The target is carboxymuconolactone decarboxylase from Alphaproteobacteria.

Target sequence: MSRLLDLAPDQLTAEQKNIFEQLVAGRGRILGPYRVWIHSPTIASGMEQIGTFLNKCSSLSTREVEMVIIMIALHWQGDYVKAAHVKLGKEVGLSQAVIDALLAGSEPPLTDPHEKAVHRFATAMIASRKVPDAEFAEIEKVIGRPGIAEVLVLIGYYTSVAMAMKVHEVPIPAPA

Starting minibinder sequence: MTEREKWMFEYVELIAEAYKKAKGKNPSVEQVEKHLKSGLFYFDEEELEKLKPELLEFFKKRFL

Folding the sequences together gives this model.
């Protein structure tokens, strides 16, 4: 059984109800991490705005977003995040070969230079946490300062998701 | 009806009302079902699937 607390509809504060409405109104399903963040409504509101930006307005493609999320799920051993985003990755066009490589922690068979740069930068930040000057310049040339900022925010956002799901022991859905 | 089952019906109302406030029209049955599955609430997948036909019929009668 997970460590998530139940919330009765009549127990929702006005602030929590506003967040619920914000989540319904956006692209978003009401996802597992919001069961954690709803207990801090101001943070939940900010996380919804960031999540909506990453899904609708990012300079990163949906393929790149899902790729980085799978890399984070592997790093944090987050089975919930992994199961959900392997499925979503397939829906946005990641091949089985790319997904298999990401889950193995190996070089995925990417052909697009922008996708390669995003993967390279995310690998460096997740694994080594060091980016030499020459490598930074090469990455910046391909994805720009907006891409760098957005990859960093994406990593932080989904690290928070993975940590929230893991510490609350949220079970993965049963296989279909 | 259990208290958790009562909560599921109340959350259907919250979903429909929030959607209408944001979009100016009622959600489709499919949209309500998607929001129920996303689970701000503490019903597991088995619990939801058991009650889902009644939840969606309630939605249709009340909002459509």
């Amino acid at each position: 059984m997970s460590r998530l607390l139940d919330l009765a509809p009549d127990q929702l504060t006005a602030e929590q109800k506003n967040i619920f409405e914000q989540l319904v109104a956006g692209r978003g399903r009401i996802l597992g991490p919001y069961r954690v963040w709803i207990h801090s409504p101001t943070i939940a509101s900010g996380m919804e705005q960031i999540g909506t930006f990453l899904n609708k307005c990012s300079s990163l493609s949906t393929r790149e977003v899902e790729m980085v999320i799978i890399m984070i799920a592997l790093h944090w051993q987050g089975d919930y995040v992994k199961a959900a985003h392997v499925k979503l990755g397939k829906e946005v066009g990641l091949s089985q070969a790319v997904i298999d490589a990401l889950l193995a922690g190996s070089e995925p068979p990417l052909t697009d230079p922008h996708e390669k740069a995003v993967h390279r930068f995310a690998t460096a930040m997740i694994a080594s946490r060091k980016v030499p000057d020459a490598e930074f310049a090469e990455i910046e040339k391909v994805i720009g300062r907006p891409g760098i900022a957005e990859v960093l925010v994406l990593i932080g956002y989904y690290t928070s998701v993975a940590m929230a799901m893991k510490v609350h022991e949220v079970p993965i859905p049963a296989p279909a | 009806m259990t208290e958790r089952e009562k909560w599921m019906f109340e959350y259907v109302e919250l979903i429909a009302e929030a959607y209408k406030k944001a979009k100016g029209k009622n959600p489709s049955v499919e949209q309500v079902e998607k929001h129920l599955k996303s689970g701000l609430f503490y019903f597991d997948e088995e619990e939801l699937e058991k009650l889902k036909p009644e939840l969606l019929e309630f939605f249709k009668k009340r909002f459509l």

All structures and binding outcomes described here are computed predictions, not measurements.

## Mutant 1

The starting design is the first reference. Its Glu10, in helix 1, rests against target Pro9. What does Glu10Met do?

Result: The mutant roughly matches the reference in silico, and the edit is not kept. Methionine's contacts cannot be placed reliably, but the tie suggests that a negative charge is not essential here.

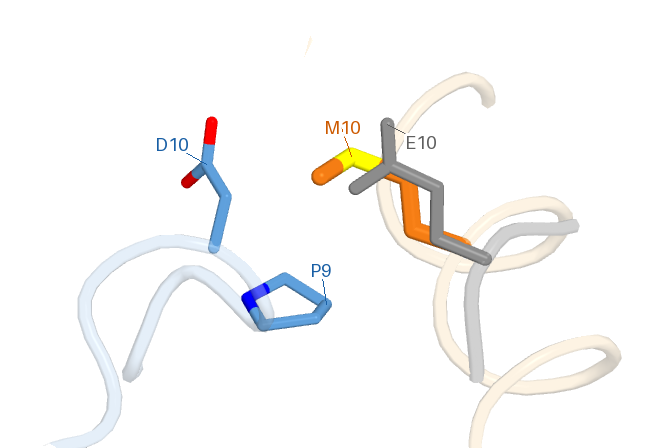
Glu10Met beside target Pro9 and Asp10, with the old side chain gray, the new one orange and target residues blue. In every panel, a dashed line is a polar contact in that particular model; only those that persist from model to model count as bonds in the text.

## Mutant 2

Binder Arg4, in helix 1, forms a salt bridge with target Asp6. How does the charge reversal Arg4Asp fare?

Result: It underperforms the reference in silico. No dependable pose emerges, but the edit probably replaces attraction to target Asp6 with repulsion.

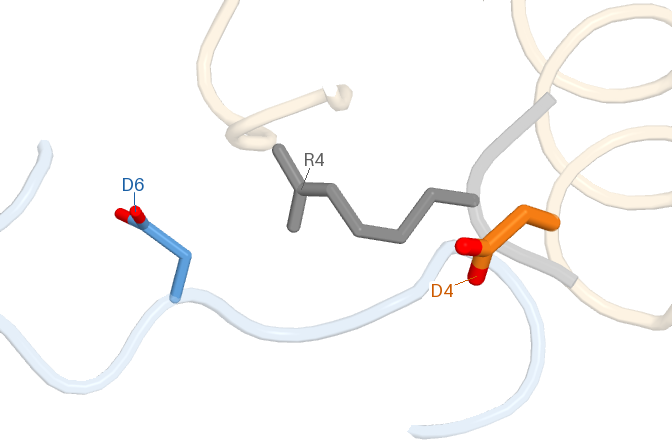
Arg4Asp with target Asp6.

## Mutant 3

Binder Ala18 in helix 1 touches target Glu21 and Val24, and binder His35 in helix 2 meets the same valine. What follows from Ala18Gly with His35Gln?

Result: In silico, the pair underperforms, and its placement is uncertain. Glycine may loosen the helix, and glutamine may cover the valine less well than a ring, but neither effect is isolated.

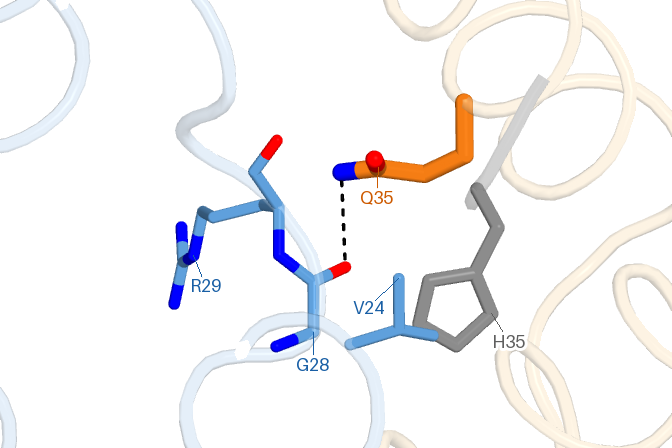
His35Gln near target Val24, Gly28 and Arg29.

## Mutant 4

Binder Glu10 and Ile15 lie against target Pro9 and Phe20 respectively, while binder Glu45 in helix 3 grazes target Ala174. How do Glu10Leu, Ile15Val and Glu45Arg perform together?

Result: This mutant underperforms the reference in silico. Without a trustworthy pose, contacts cannot show which edit is responsible.

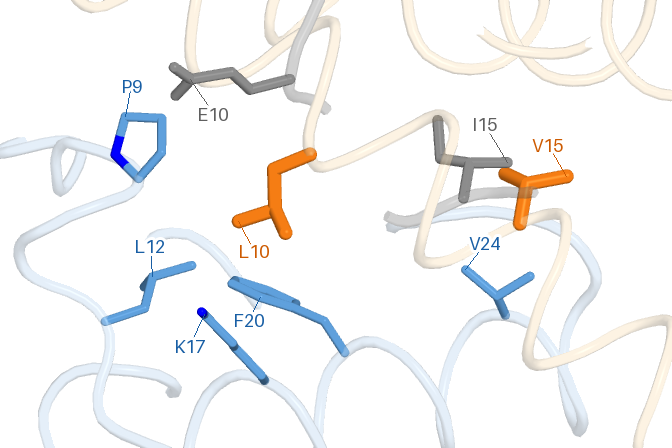
Glu10Leu and Ile15Val with target Pro9, Leu12, Lys17, Phe20 and Val24.

## Mutant 5

Ile15Val alone removes one carbon from a binder side chain touching target Phe20. Does that matter?

Result: The mutant is about level with the reference in silico and is not adopted. Its contacts are unresolved, but valine seems tolerated, so the previous loss probably involves the other edits or the combination.

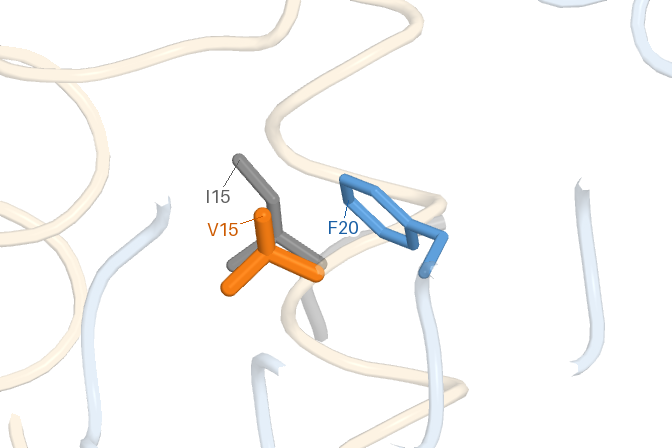
Ile15Val beside target Phe20.

## Mutant 6

Binder Ala18 sits against target Glu21 and Val24. In the binder loop after helix 2, Phe41 touches target Phe20, while Tyr42 covers target Leu4 through Leu7 and Arg35 and hydrogen bonds to the target's Leu5 backbone. What comes of Ala18Leu, Phe41Ile and Tyr42Phe?

Result: The combination underperforms in silico and yields no reliable pose. Crowding by leucine, loss of the ring at binder position 41 or loss of the tyrosine hydroxyl could each contribute.

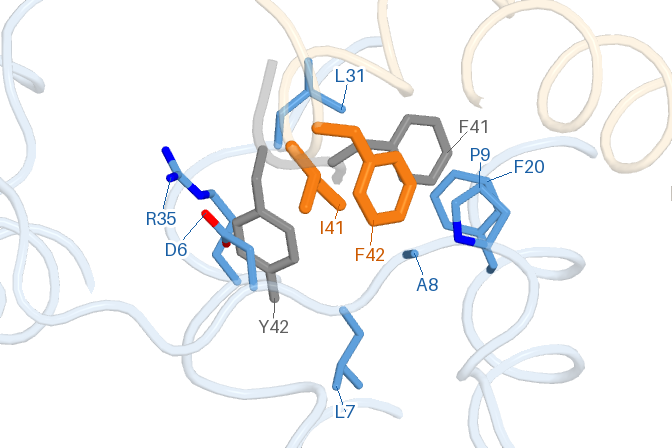
Tyr42Phe and Phe41Ile with target residues including Asp6, Leu7, Phe20 and Arg35.

## Mutant 7

In helix 1, binder Tyr11 hydrogen bonds to the backbone of target Leu7 and touches target Pro9 and Phe20. Binder Leu14 meets target Pro9, Lys17 and Phe20. How does Tyr11His with Leu14Phe compare?

Result: It underperforms the reference in silico. The new contacts are uncertain, though histidine may be too short for the hydrogen bond, or phenylalanine too bulky beside it.

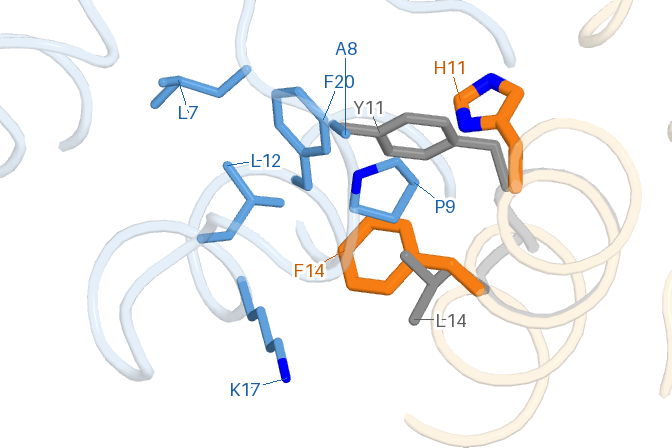
Leu14Phe and Tyr11His with target residues including Leu7, Pro9, Lys17 and Phe20.

## Mutant 8

Tyr11Ile removes the binder hydroxyl that reaches target Leu7, and Ala18Gln lengthens the side chain facing target Glu21 and Val24. What is their joint effect?

Result: Together they underperform in silico, with no well-defined pose. A lost hydrogen bond and crowding at binder position 18 are both plausible causes.

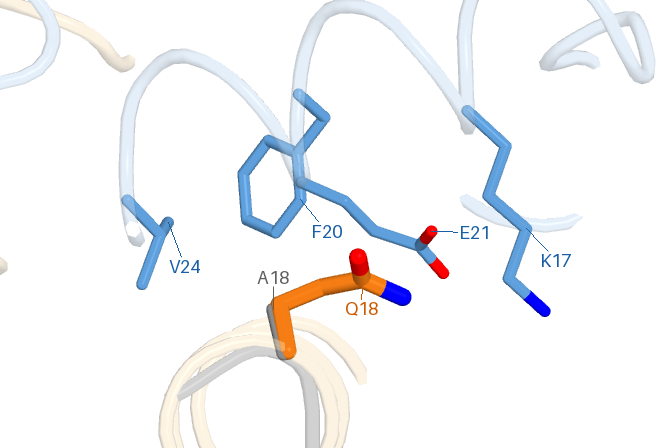
Ala18Gln, laid onto the reference pose, with target Lys17, Phe20, Glu21 and Val24.

## Mutant 9

Binder Tyr42 spreads over target Leu4 through Leu7 and Arg35, with a hydrogen bond to the target's Leu5 backbone. What happens with Tyr42Pro?

Result: The mutant outperforms the starting design in silico and becomes the reference. Proline retains contact with target Asp6. Binder Ser38 gains backbone hydrogen bonds to target Leu31 and Gly32, although binder Ile15 leaves target Phe20. Proline restricts backbone rotation, so it may hold the loop in a shape that pairs with the target's main chain.

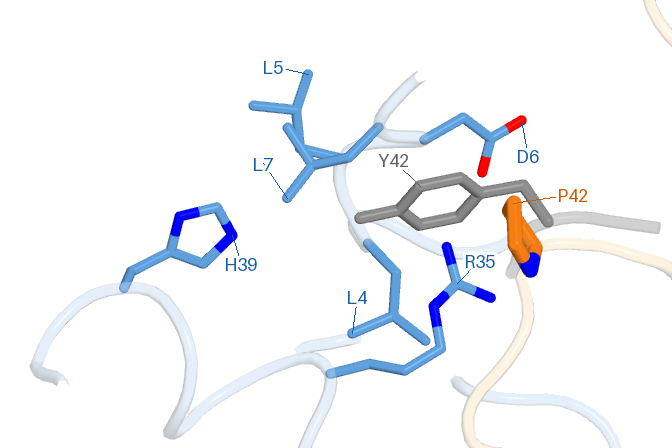
Tyr42Pro with target Leu4 through Leu7, Arg35 and His39.

## Mutant 10

Binder Pro42 now rests on target Asp6. How does Pro42Ile, which puts a branched hydrophobic side chain there, perform?

Result: Isoleucine underperforms proline in silico. Its contacts cannot be assigned, but the loss fits the idea that loop shape matters more here than hydrophobic bulk.

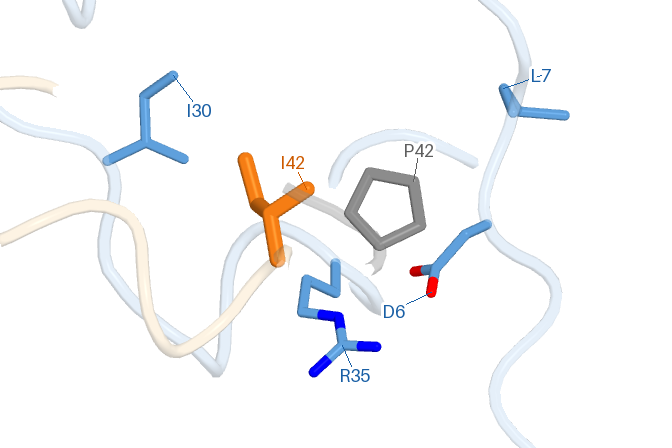
Pro42Ile with target Asp6, Leu7, Ile30 and Arg35.

## Mutant 11

Binder Lys23, late in helix 1, hydrogen bonds to the backbone of target Ala25, and binder His35 touches target Val24. What do Lys23Tyr and His35Phe do?

Result: This pair outperforms the reference in silico by a wide margin, and both edits are carried forward. Binder Tyr23 keeps the backbone bond, lies against target Ala25 and Arg27, and hydrogen bonds to that arginine. Binder Phe35 touches target Val24 and Arg27.

Elsewhere, binder Ile15 returns to target Phe20, and binder Gly39 gains a backbone bond to target Ile30 as binder Ser38 releases target Leu31. The two rings probably help by covering nonpolar surface, including the arginine's hydrocarbon stem, but their shares cannot be separated.

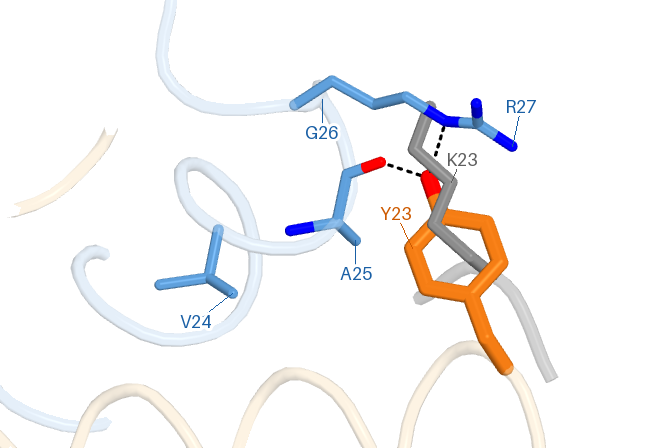
Lys23Tyr with target Val24, Ala25, Gly26 and Arg27.

## Mutant 12

Binder Tyr11 bonds to the target's Leu7 backbone and touches target Ala8, Pro9 and Phe20. In the loop, binder Gly39 pairs its backbone with that of target Ile30. How do Tyr11Trp and Gly39Arg fare?

Result: They underperform heavily in silico, and no credible pose is found. Tryptophan lacks the bonding hydroxyl, while arginine may crowd or reshape the loop, so either could be responsible.

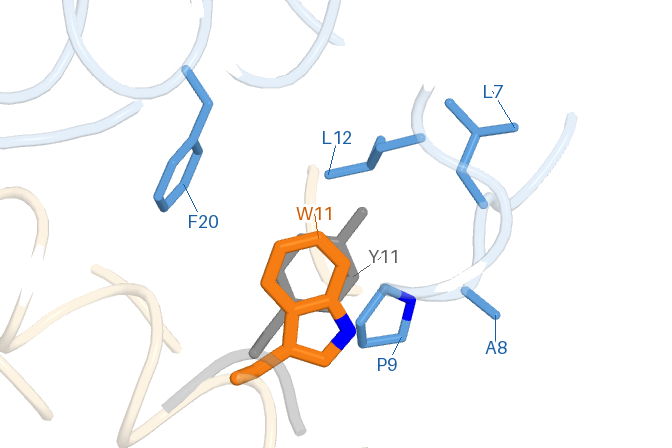
Tyr11Trp with target Leu7, Ala8, Pro9, Leu12 and Phe20.

## Mutant 13

In the reference, binder Arg4 forms a salt bridge with target Asp6 but also sits near the positive target Arg35. What does Arg4Lys change?

Result: Despite keeping the charge, the mutant underperforms in silico. Lysine makes no lasting target contact. A few contacts appear elsewhere, but binder Leu14 and Ile15 lose target Phe20, and binder Phe35 loses target Arg27. Arginine's longer, forked side chain may hold the salt bridge more readily.

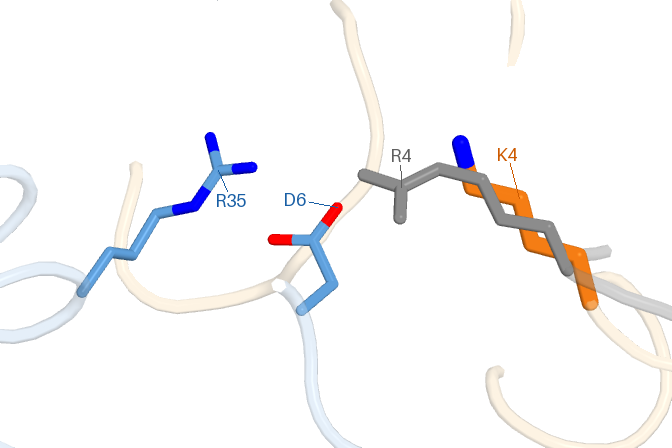
Arg4Lys with target Asp6 and Arg35.

## Mutant 14

Binder Leu40 reaches from the loop to target Phe20, Leu23, Val24, Ile30 and Tyr34. Binder Arg4 pairs with target Asp6, and binder Glu47 in helix 3 has no stable target partner. What follows from Arg4Lys, Leu40Phe and Glu47Lys?

Result: In silico, the trio underperforms the reference. Binder Lys4 keeps the salt bridge, and binder Lys47 stays unengaged. Binder Phe40 touches target Phe20, Ile30, Tyr34, Arg35 and Ile38, and its backbone bonds to that arginine. However, binder Tyr23 and Phe35 both let go of target Arg27, which may explain the loss.

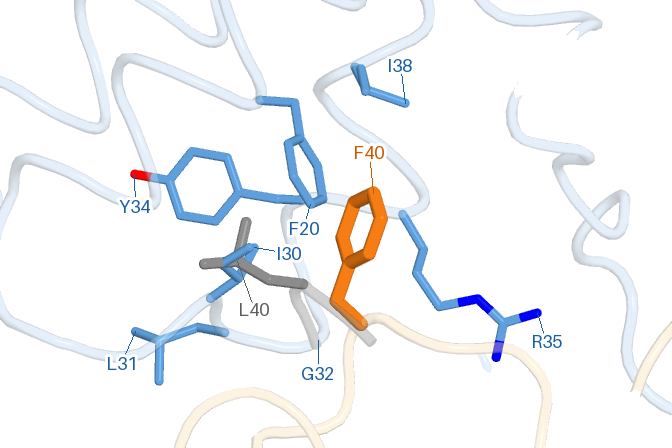
Leu40Phe, with the old binder laid onto the new pose, among target residues including Phe20, Ile30, Tyr34, Arg35 and Ile38.

## Mutant 15

Binder Lys25, in the loop after helix 1, has no lasting target contact. What happens when Lys25Glu joins Arg4Lys, facing target Asp6, and Leu40Phe, facing the hydrophobic patch around target Phe20 and Tyr34?

Result: The mutant outperforms the reference in silico and replaces it, carrying all three edits forward. Binder Phe40 nestles among target Phe20, Leu23, Tyr34 and Ile38, while binder Lys4 and Glu25 make no steady contact. The loop's backbone bond moves from target Ile30 to Leu31, and binder Asp44 loses a salt bridge to target Arg35.

The ring may fill the patch well, this time without costing the contacts with target Arg27. Still, Mutant 14 differs only at binder positions 25 and 47, and direct contacts do not explain why those charges matter.

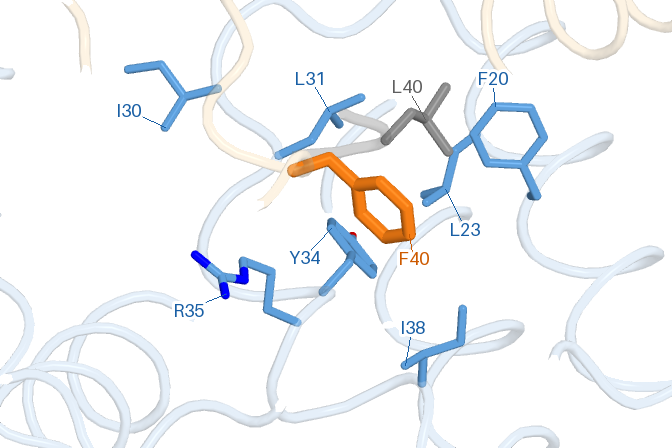
Leu40Phe among target residues including Phe20, Leu23, Tyr34 and Ile38.

## Mutant 16

In helix 1, binder Trp7 lies along target Asp6 through Pro9, and binder Leu14 touches target Phe20. Binder Gly39 brushes target Leu31, Gly32 and Arg35. How do Trp7Met, Leu14Val and Gly39Ser compare with the reference?

Result: They underperform by a large margin in silico, and the binder shifts on the target. Binder Met7 only skims target Asp6 and Pro9, binder Val14 touches target Pro9 and Phe20, and binder Ser39 bonds to the target's Gly32 backbone. Binder Ile15 loses target Phe20, and binder Tyr23 trades target Ala25 for a bond to the target's Val24 backbone. Removing the broad ring or adding a loop side chain could drive the shift.

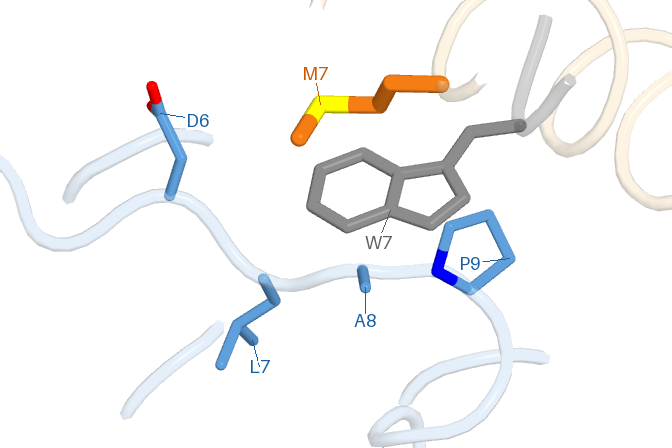
Trp7Met with target Asp6, Leu7, Ala8 and Pro9.

## Mutant 17

Binder Trp7 covers target Asp6 through Pro9, binder Tyr19 in helix 1 touches target Val24, and binder Pro42 meets target Asp6. What is the effect of Trp7Met, Tyr19Trp and Pro42His?

Result: The mutant strongly underperforms in silico. Binder Met7 reaches only target Ala8 and Pro9, binder Trp19 touches target Val24 and Gly28, and binder His42 scarcely meets target Asp6 and Arg35. Binder Tyr23 loses target Arg27. Trp7Met now appears in two large losses and is suspect, though never isolated; losing the proline probably also hurts.

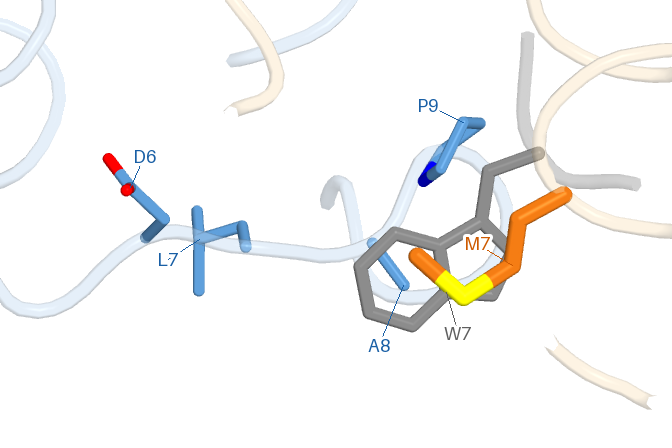
Trp7Met beside the target stretch from Asp6 to Pro9.

## Mutant 18

Binder Phe35 lies against target Val24 and Arg27, and binder Phe41 against target Phe20. What do Phe35Ala and Phe41Leu do together?

Result: In silico, they underperform the reference by far. Neither smaller side chain keeps a stable target contact. Binder Tyr19 also leaves target Val24, and binder Tyr23 loses its hydrogen bond to target Arg27. One or both rings probably support neighbouring contacts as well as their own.

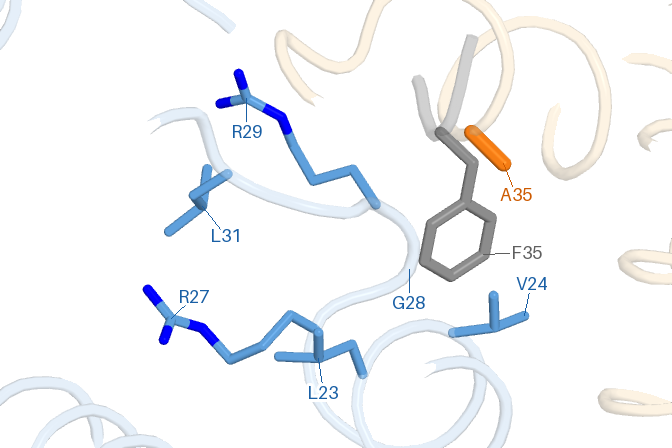
Phe35Ala with target residues including Val24, Arg27, Gly28 and Arg29.

## What the predictions favor

The best design is Mutant 15, which far outperforms the start in silico. It carries Arg4Lys, Lys23Tyr, Lys25Glu, His35Phe, Leu40Phe and Tyr42Pro.

Final sequence: MTEKEKWMFEYVELIAEAYKKAYGENPSVEQVEKFLKSGFFPFDEEELEKLKPELLEFFKKRFL

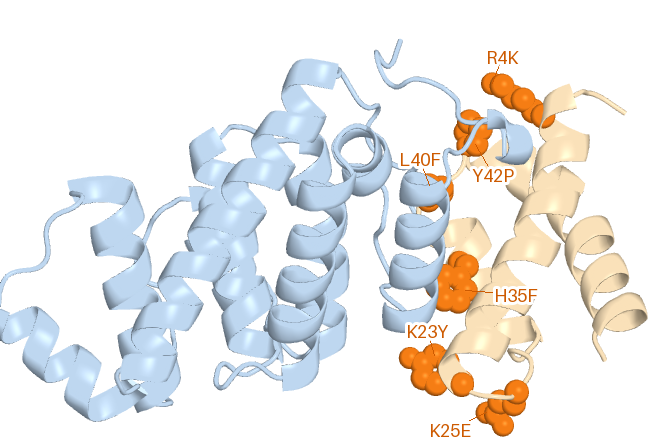
The final complex, with the target pale blue, the binder pale orange and side chains that differ from the start as orange spheres.

Along binder helix 1, the predictions favor keeping the broad ring of Trp7 over target Asp6 through Pro9, and Tyr11 for its hydrogen bond to the target's Leu7 backbone. Target Phe20 is best surrounded by hydrophobic side chains, here binder Leu14, Ile15, Phe40 and Phe41, although Phe40 succeeds in only one of its two combinations. Small binder Ala18 fits against target Glu21 and Val24, beside a salt bridge from binder Lys21 to that glutamate.

The largest predicted gain comes from the aromatic pair of binder Tyr23 and Phe35 around target Val24, Ala25 and Arg27. In the binder loop, the predictions favor proline at position 42, probably because it supports backbone pairing near target Leu31.

On the binder, they disfavor aspartate at position 4, where even lysine alone trails arginine, and isoleucine in place of Pro42. Shrinking Trp7, Phe35 or Phe41, or replacing Tyr11, Leu14, Ala18 or Gly39, also looks risky, though that evidence comes only from combined edits.